Client: My target is an MPN domain-containing protein from Bacillota, possibly just one domain: MRVLRYKTKLVNKKAVLVKESSRNYPDMPRNQFRRSSDVASFGKGYLHLHDETEEYIYMLCLDTRCRLIALFEISHGSVDTSVISPREVFQKALLANASNIIMLHNHPSGDSQPSSNDIAVTQRLEDTGVIVGIRVVDHVIIGHENCYSICEDRYISESNNTNTELEKENKNDGN

My starting minibinder is: MSESDEEEAWRLIYKYYPELQEKMTLEEFRKRAEPYIRKILGGGTSEEVLEALNALFDEIERLL

Where do they meet?

Consultant: Mostly along two helical stretches of the target. Binder helix 4 lies against target R87, F90, Q91, L94, L95 and V132, while helix 1 meets R124, D127 and I131. Structures and binding effects here are all computed predictions, not measurements.

Client: Binder L50 touches target Q91, L94 and L95, and binder L53 touches F90 and V132. Is the L50->Y, L53->I mutant a stronger binder?

Consultant: No, it's predicted to be far weaker, with no reliable placement on the target. Tyrosine's bulk or isoleucine's branching may disrupt this hydrophobic patch.

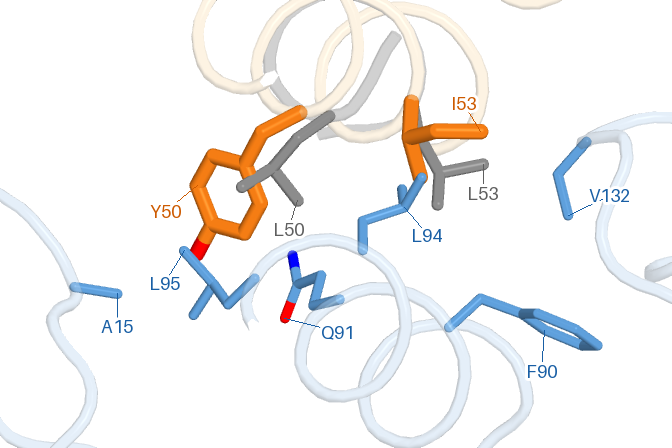
L50->Y and L53->I near target F90, Q91, L94 and L95, with old side chains gray, new ones orange and target residues blue. Only one of the repeated predictions is pictured each time, with dashes for its possible hydrogen bonds; only those that persist from model to model count as bonds in the text.

Client: Tighter or looser after I13->A, L53->F and F57->Y? The originals touch target I131, F90 and V132, and R87, respectively.

Consultant: Tighter, by prediction, so this becomes the running best. F53 reaches target R87, F90, Q91, L94, T128 and V132, Y57 stays against R87, and A13 only grazes I131. The phenylalanine plausibly fills the site better, though the swaps aren't separated.

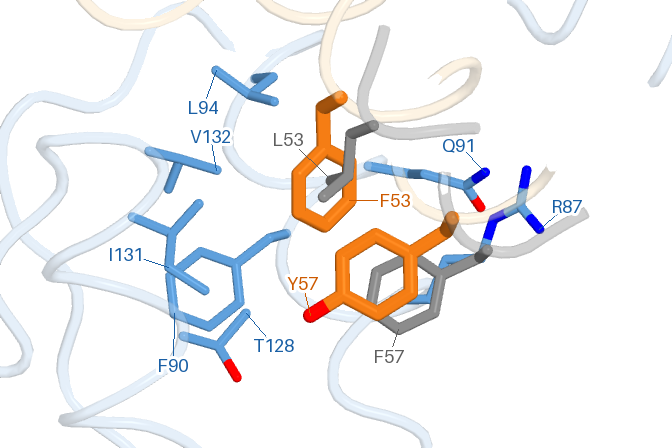
L53->F and F57->Y near target R87, F90, L94 and V132.

Client: Binder S46 hydrogen-bonds to target N97, and binder N54 to R87 and Q91. Verdict on S46->N with N54->L?

Consultant: Predicted neutral, so neither is kept. N46 adds a hydrogen bond to target L94's backbone, L54 rests against R87, and binder E47 pairs with target K14. Binder D58 and E61 lose their salt bridges to R87, so gains and losses may cancel.

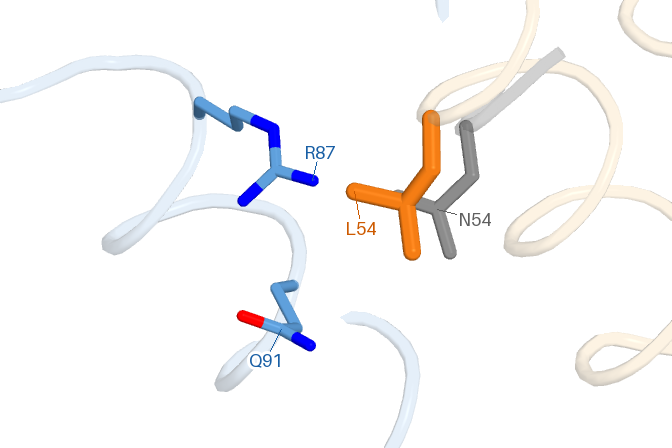
N54->L near target R87 and Q91.

Client: Binder L12 touches target D127 and V130, while A13 grazes I131. Should L12->Y with A13->E count as a gain of binding?

Consultant: No, a loss is expected. Y12 keeps both contacts, and E13 hydrogen-bonds to target T128 and meets I131. Contacts don't explain the drop, though burying a charge beside I131 could be costly.

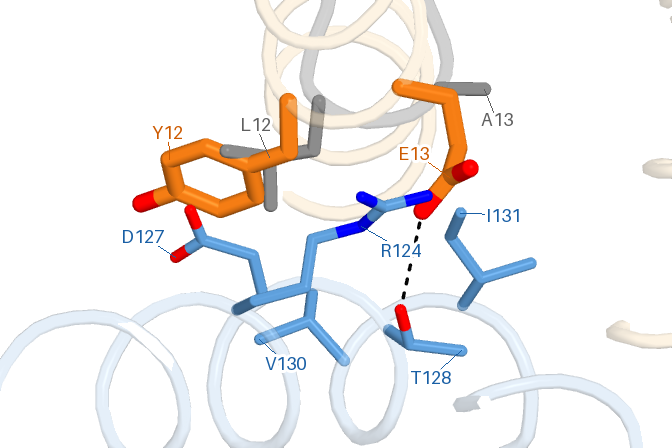
L12->Y and A13->E near target D127, T128, V130 and I131.

Client: Would A9->G with Y16->H hurt the grip? Binder A9 touches target I131, and Y16 lies against R124 and D127, hydrogen-bonding to the latter.

Consultant: Yes, modelled binding weakens. H16 preserves those contacts, but G9 hardly reaches I131. Glycine may also loosen helix 1, and histidine offers a smaller ring.

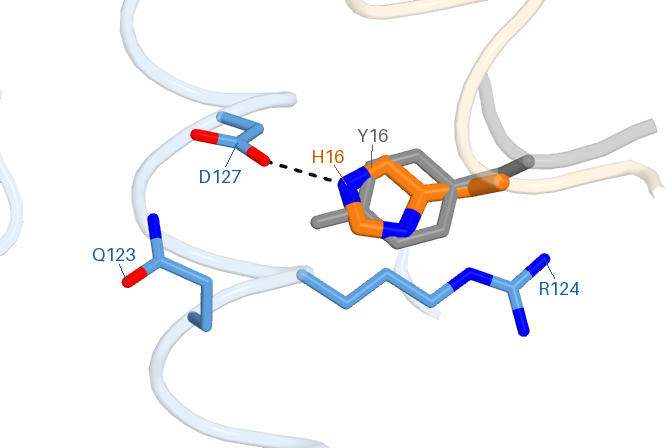
Y16->H near target Q123, R124 and D127.

Client: Binder R32 has no lasting target contact, and V49 touches target L94. Is the R32->H, V49->I mutant stronger?

Consultant: Yes, it's predicted stronger and becomes the running best. H32 stays out of contact and I49 still meets L94. Its extra carbon may make a snugger fit, but I can't exclude an indirect contribution from H32.

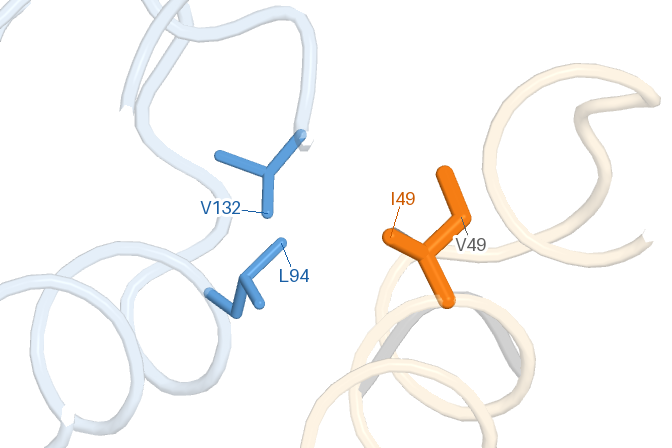
V49->I near target L94 and V132.

Client: Binder A9 now grazes target I131, K15 forms a salt bridge with D127, and S46 hydrogen-bonds to N97. Tighter or looser after A9->I, K15->E and S46->K?

Consultant: Much looser in the prediction, with no dependable bound arrangement. Glutamate facing target D127 would turn attraction into repulsion, and the two larger side chains may crowd the interface.

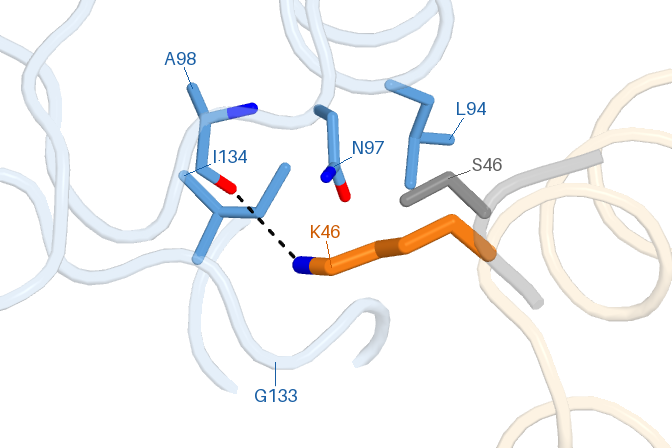
S46->K near target L94 and N97.

Client: Verdict on A13->V, P35->K and N54->Q? Binder A13 grazes target I131, P35 has no regular contact, and N54 makes a backbone hydrogen bond with R87.

Consultant: Neutral as computed, so the running best stands. V13 and K35 make no persistent contact, and Q54 only brushes target R87 and Q91. These positions seem to tolerate some variation.

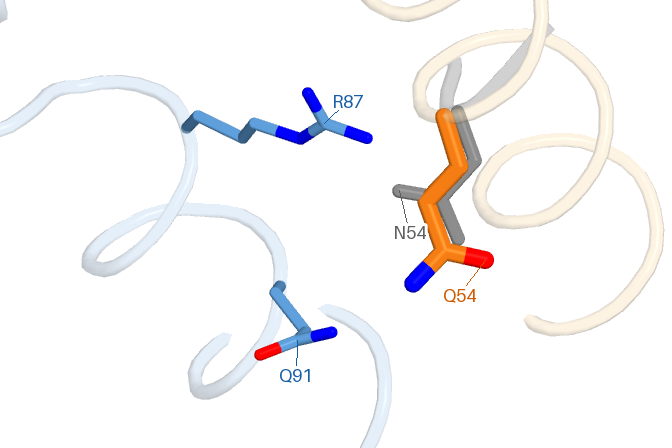
N54->Q near target R87 and Q91.

Client: Binder L12 sits against target D127, V130 and I131, and Y57 against R87. Do L12->R and Y57->K gain binding?

Consultant: No, they're predicted to lose heavily, and no trustworthy complex emerges. Arginine probably suits the hydrophobic V130 and I131 poorly, while lysine puts positive charge beside R87.

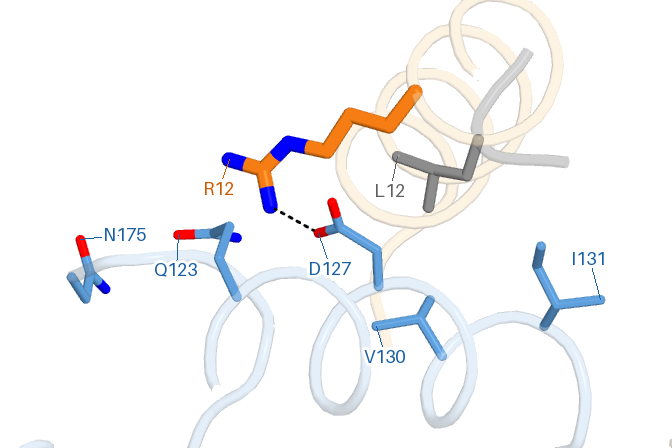
L12->R near target D127, V130 and I131.

Client: Would L12->A with N54->D hurt the grip, given L12's hold on that patch and N54's backbone bond with target R87?

Consultant: Yes, weaker binding is expected. D54 gains a salt bridge with target R87 and a hydrogen bond to Q91, but A12 no longer reaches V130. Lost hydrophobic contact may outweigh the polar gains.

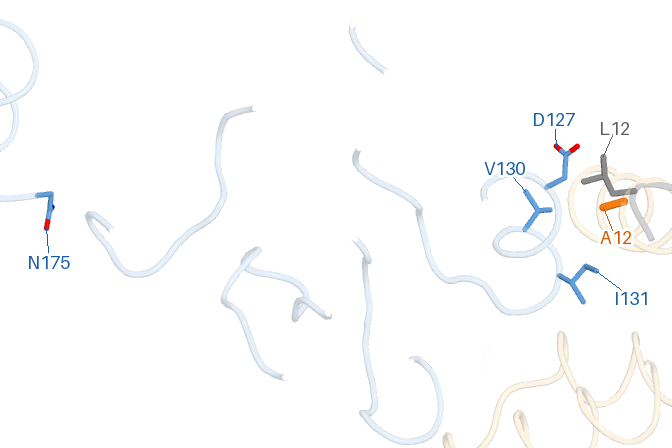
L12->A near target D127, V130 and I131.

Client: Binder F53 touches target R87, F90, L94, T128 and V132, while A9 grazes I131 and Y57 meets R87. Is the A9->R, F53->V, Y57->Q mutant stronger?

Consultant: No, it's modelled as far weaker. R9 hydrogen-bonds to the backbone of target V130 and I131, and Q57 still meets R87, but V53 retains only V132. Binder I40 also loses target I131. The space left by the ring at 53 is my main suspect.

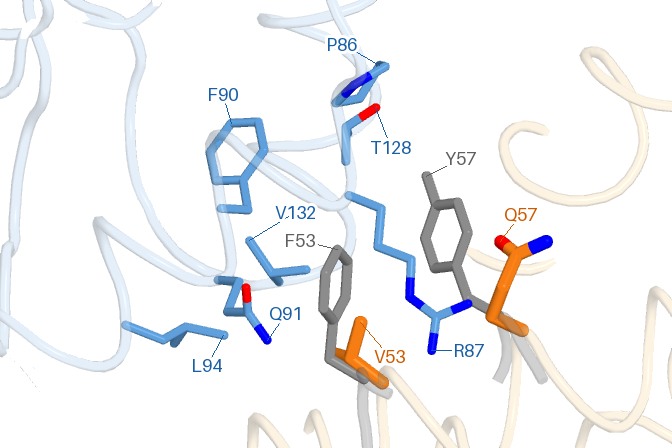
F53->V and Y57->Q near target R87, F90, L94 and V132.

Client: Tighter or looser after F53->Y and Y57->F, in that same pocket and against target R87?

Consultant: Looser, by prediction. Y53 keeps the pocket contacts, adds target Q91 and hydrogen-bonds to P86's backbone, while F57 stays on R87. Binder S46 loses some contact with target N97. Perhaps burying a hydroxyl at 53 costs more than its bond returns, or the hydroxyl at 57 matters.

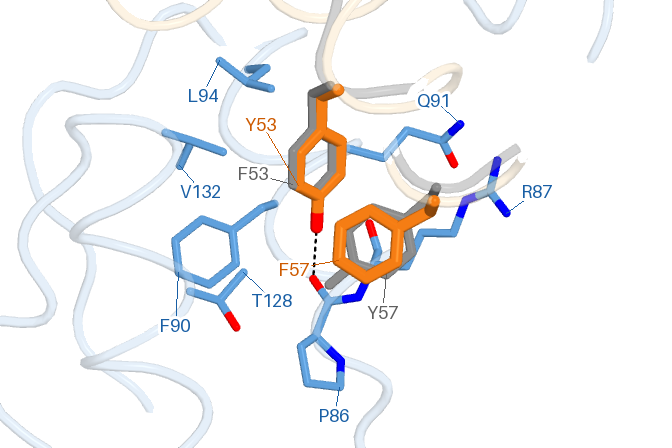
F53->Y and Y57->F near target P86, R87 and F90.

Client: Verdict on L12->E, Y16->M and F53->V? Binder L12 and Y16 both touch target D127 and its neighbors, and F53 occupies the pocket by F90.

Consultant: Severely detrimental as predicted, with no credible docking. E12 would bring like charge to target D127, M16 lacks tyrosine's hydroxyl, and V53 is much smaller. Both contact helices probably suffer.

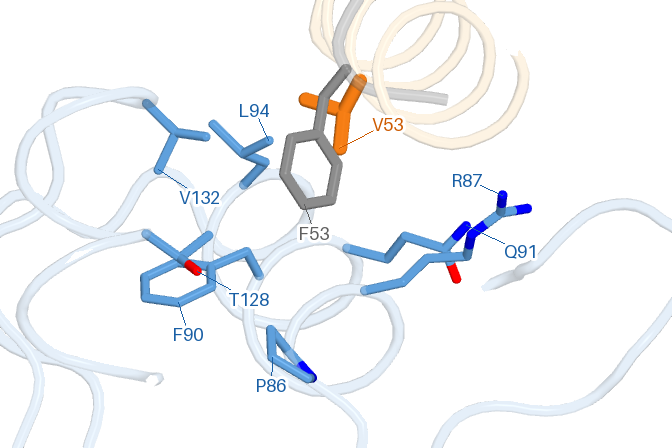
F53->V near target R87, F90, L94 and V132.

Client: Binder W10 and K39 lack stable target contacts, and N54 has its backbone bond with R87. Do W10->A, K39->R and N54->L gain binding?

Consultant: Yes, the predicted gain is large, making this the running best. L54 lies against target R87, binder A9 settles onto target I131, and A10 and R39 remain out of contact. Leucine may suit arginine's hydrocarbon stem, but that swap is neutral alongside S46->N, so it can't simply take the credit. Removing tryptophan might let helix 1 sit better.

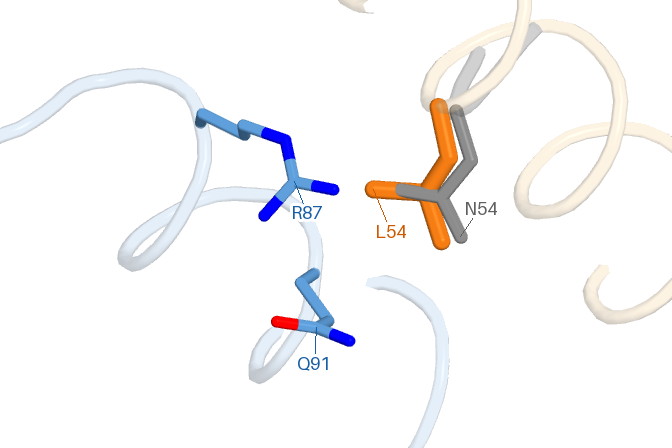
N54->L near target R87 and Q91.

Client: Would E7->R with L64->I hurt the grip? Neither binder residue consistently touches the target.

Consultant: No, predicted binding holds steady, and the running best stays. Neither replacement engages the target, which probably explains why even a charge reversal passes unnoticed.

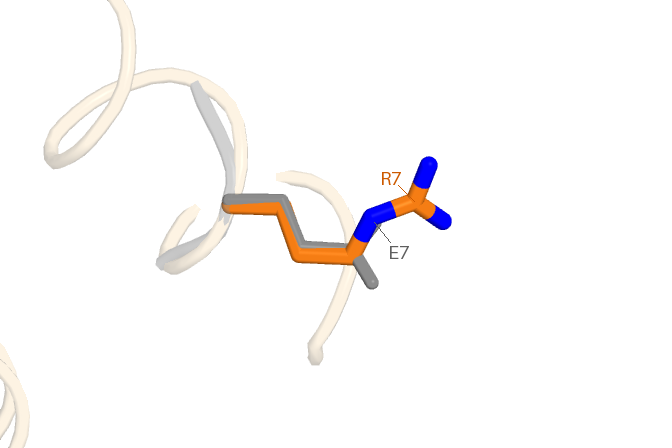
E7->R, with no target residue close enough to draw.

Client: Binder S4, K31 and G42 also lack steady contacts. Is the S4->A, K31->E, G42->S mutant stronger?

Consultant: No, it's expected to bind about as well and isn't kept. The new side chains stay off the interface too, so they presumably have little influence.

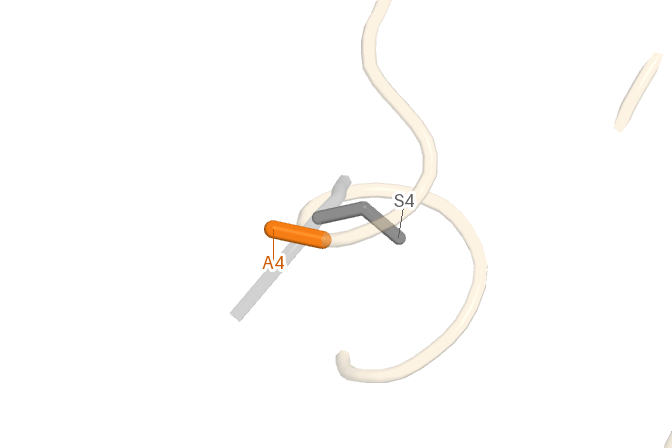
S4->A, with no target residue nearby.

Client: Tighter or looser after S4->A, E22->K and E59->L, again at binder positions without lasting contacts?

Consultant: Neither, in the prediction, so nothing carries forward. None of them gains a contact. Even position 59, on helix 4, apparently misses the target.

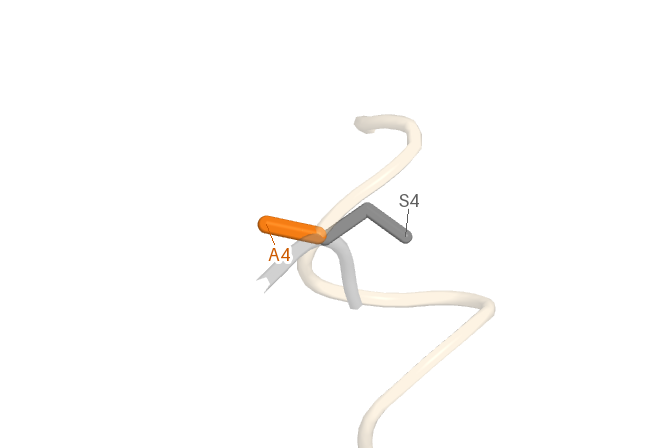
S4->A, with no target residue within drawing range.

Client: Which design comes out best overall?

Consultant: The one carrying W10->A, I13->A, R32->H, K39->R, V49->I, L53->F, N54->L and F57->Y. Its interface is confidently modelled, and its predicted binding is far better than the start's. Its sequence is: MSESDEEEAARLAYKYYPELQEKMTLEEFRKHAEPYIRRILGGGTSEEILEAFLALYDEIERLL

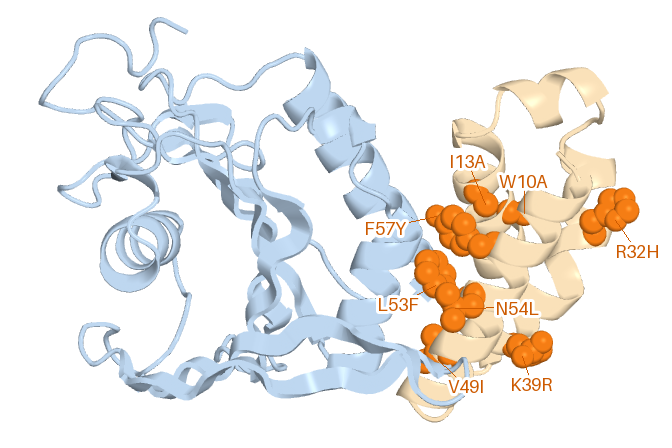
The whole final complex, with the target pale blue, the binder pale orange and side chains that differ from the start as orange spheres.

Client: So what does this target want from a binder?

Consultant: The predictions favor a hydrophobic center with polar partners around it, though every mutant combines swaps, so individual preferences are inferences. On binder helix 4, they favor phenylalanine at 53 in the pocket by target F90 and V132, with I49 and L50 covering L94. Target R87 takes binder L54 and Y57 alongside it and a salt bridge from D58. At the edge, binder S46 hydrogen-bonds to target N97, and E47 pairs with K14.

On binder helix 1, they favor a small A9 against target I131, which binder I40 also touches from helix 3, and leucine at 12 across V130 and I131. Binder K15 and Y16 give target D127 a positive charge and a hydrogen bond.

They argue against shrinking or charging binder position 12, valine or tyrosine at 53, acids facing target D127, and lysine at 57 beside R87. Extra hydrogen bonds don't reliably help, as several mutants that gain them are predicted to bind more weakly.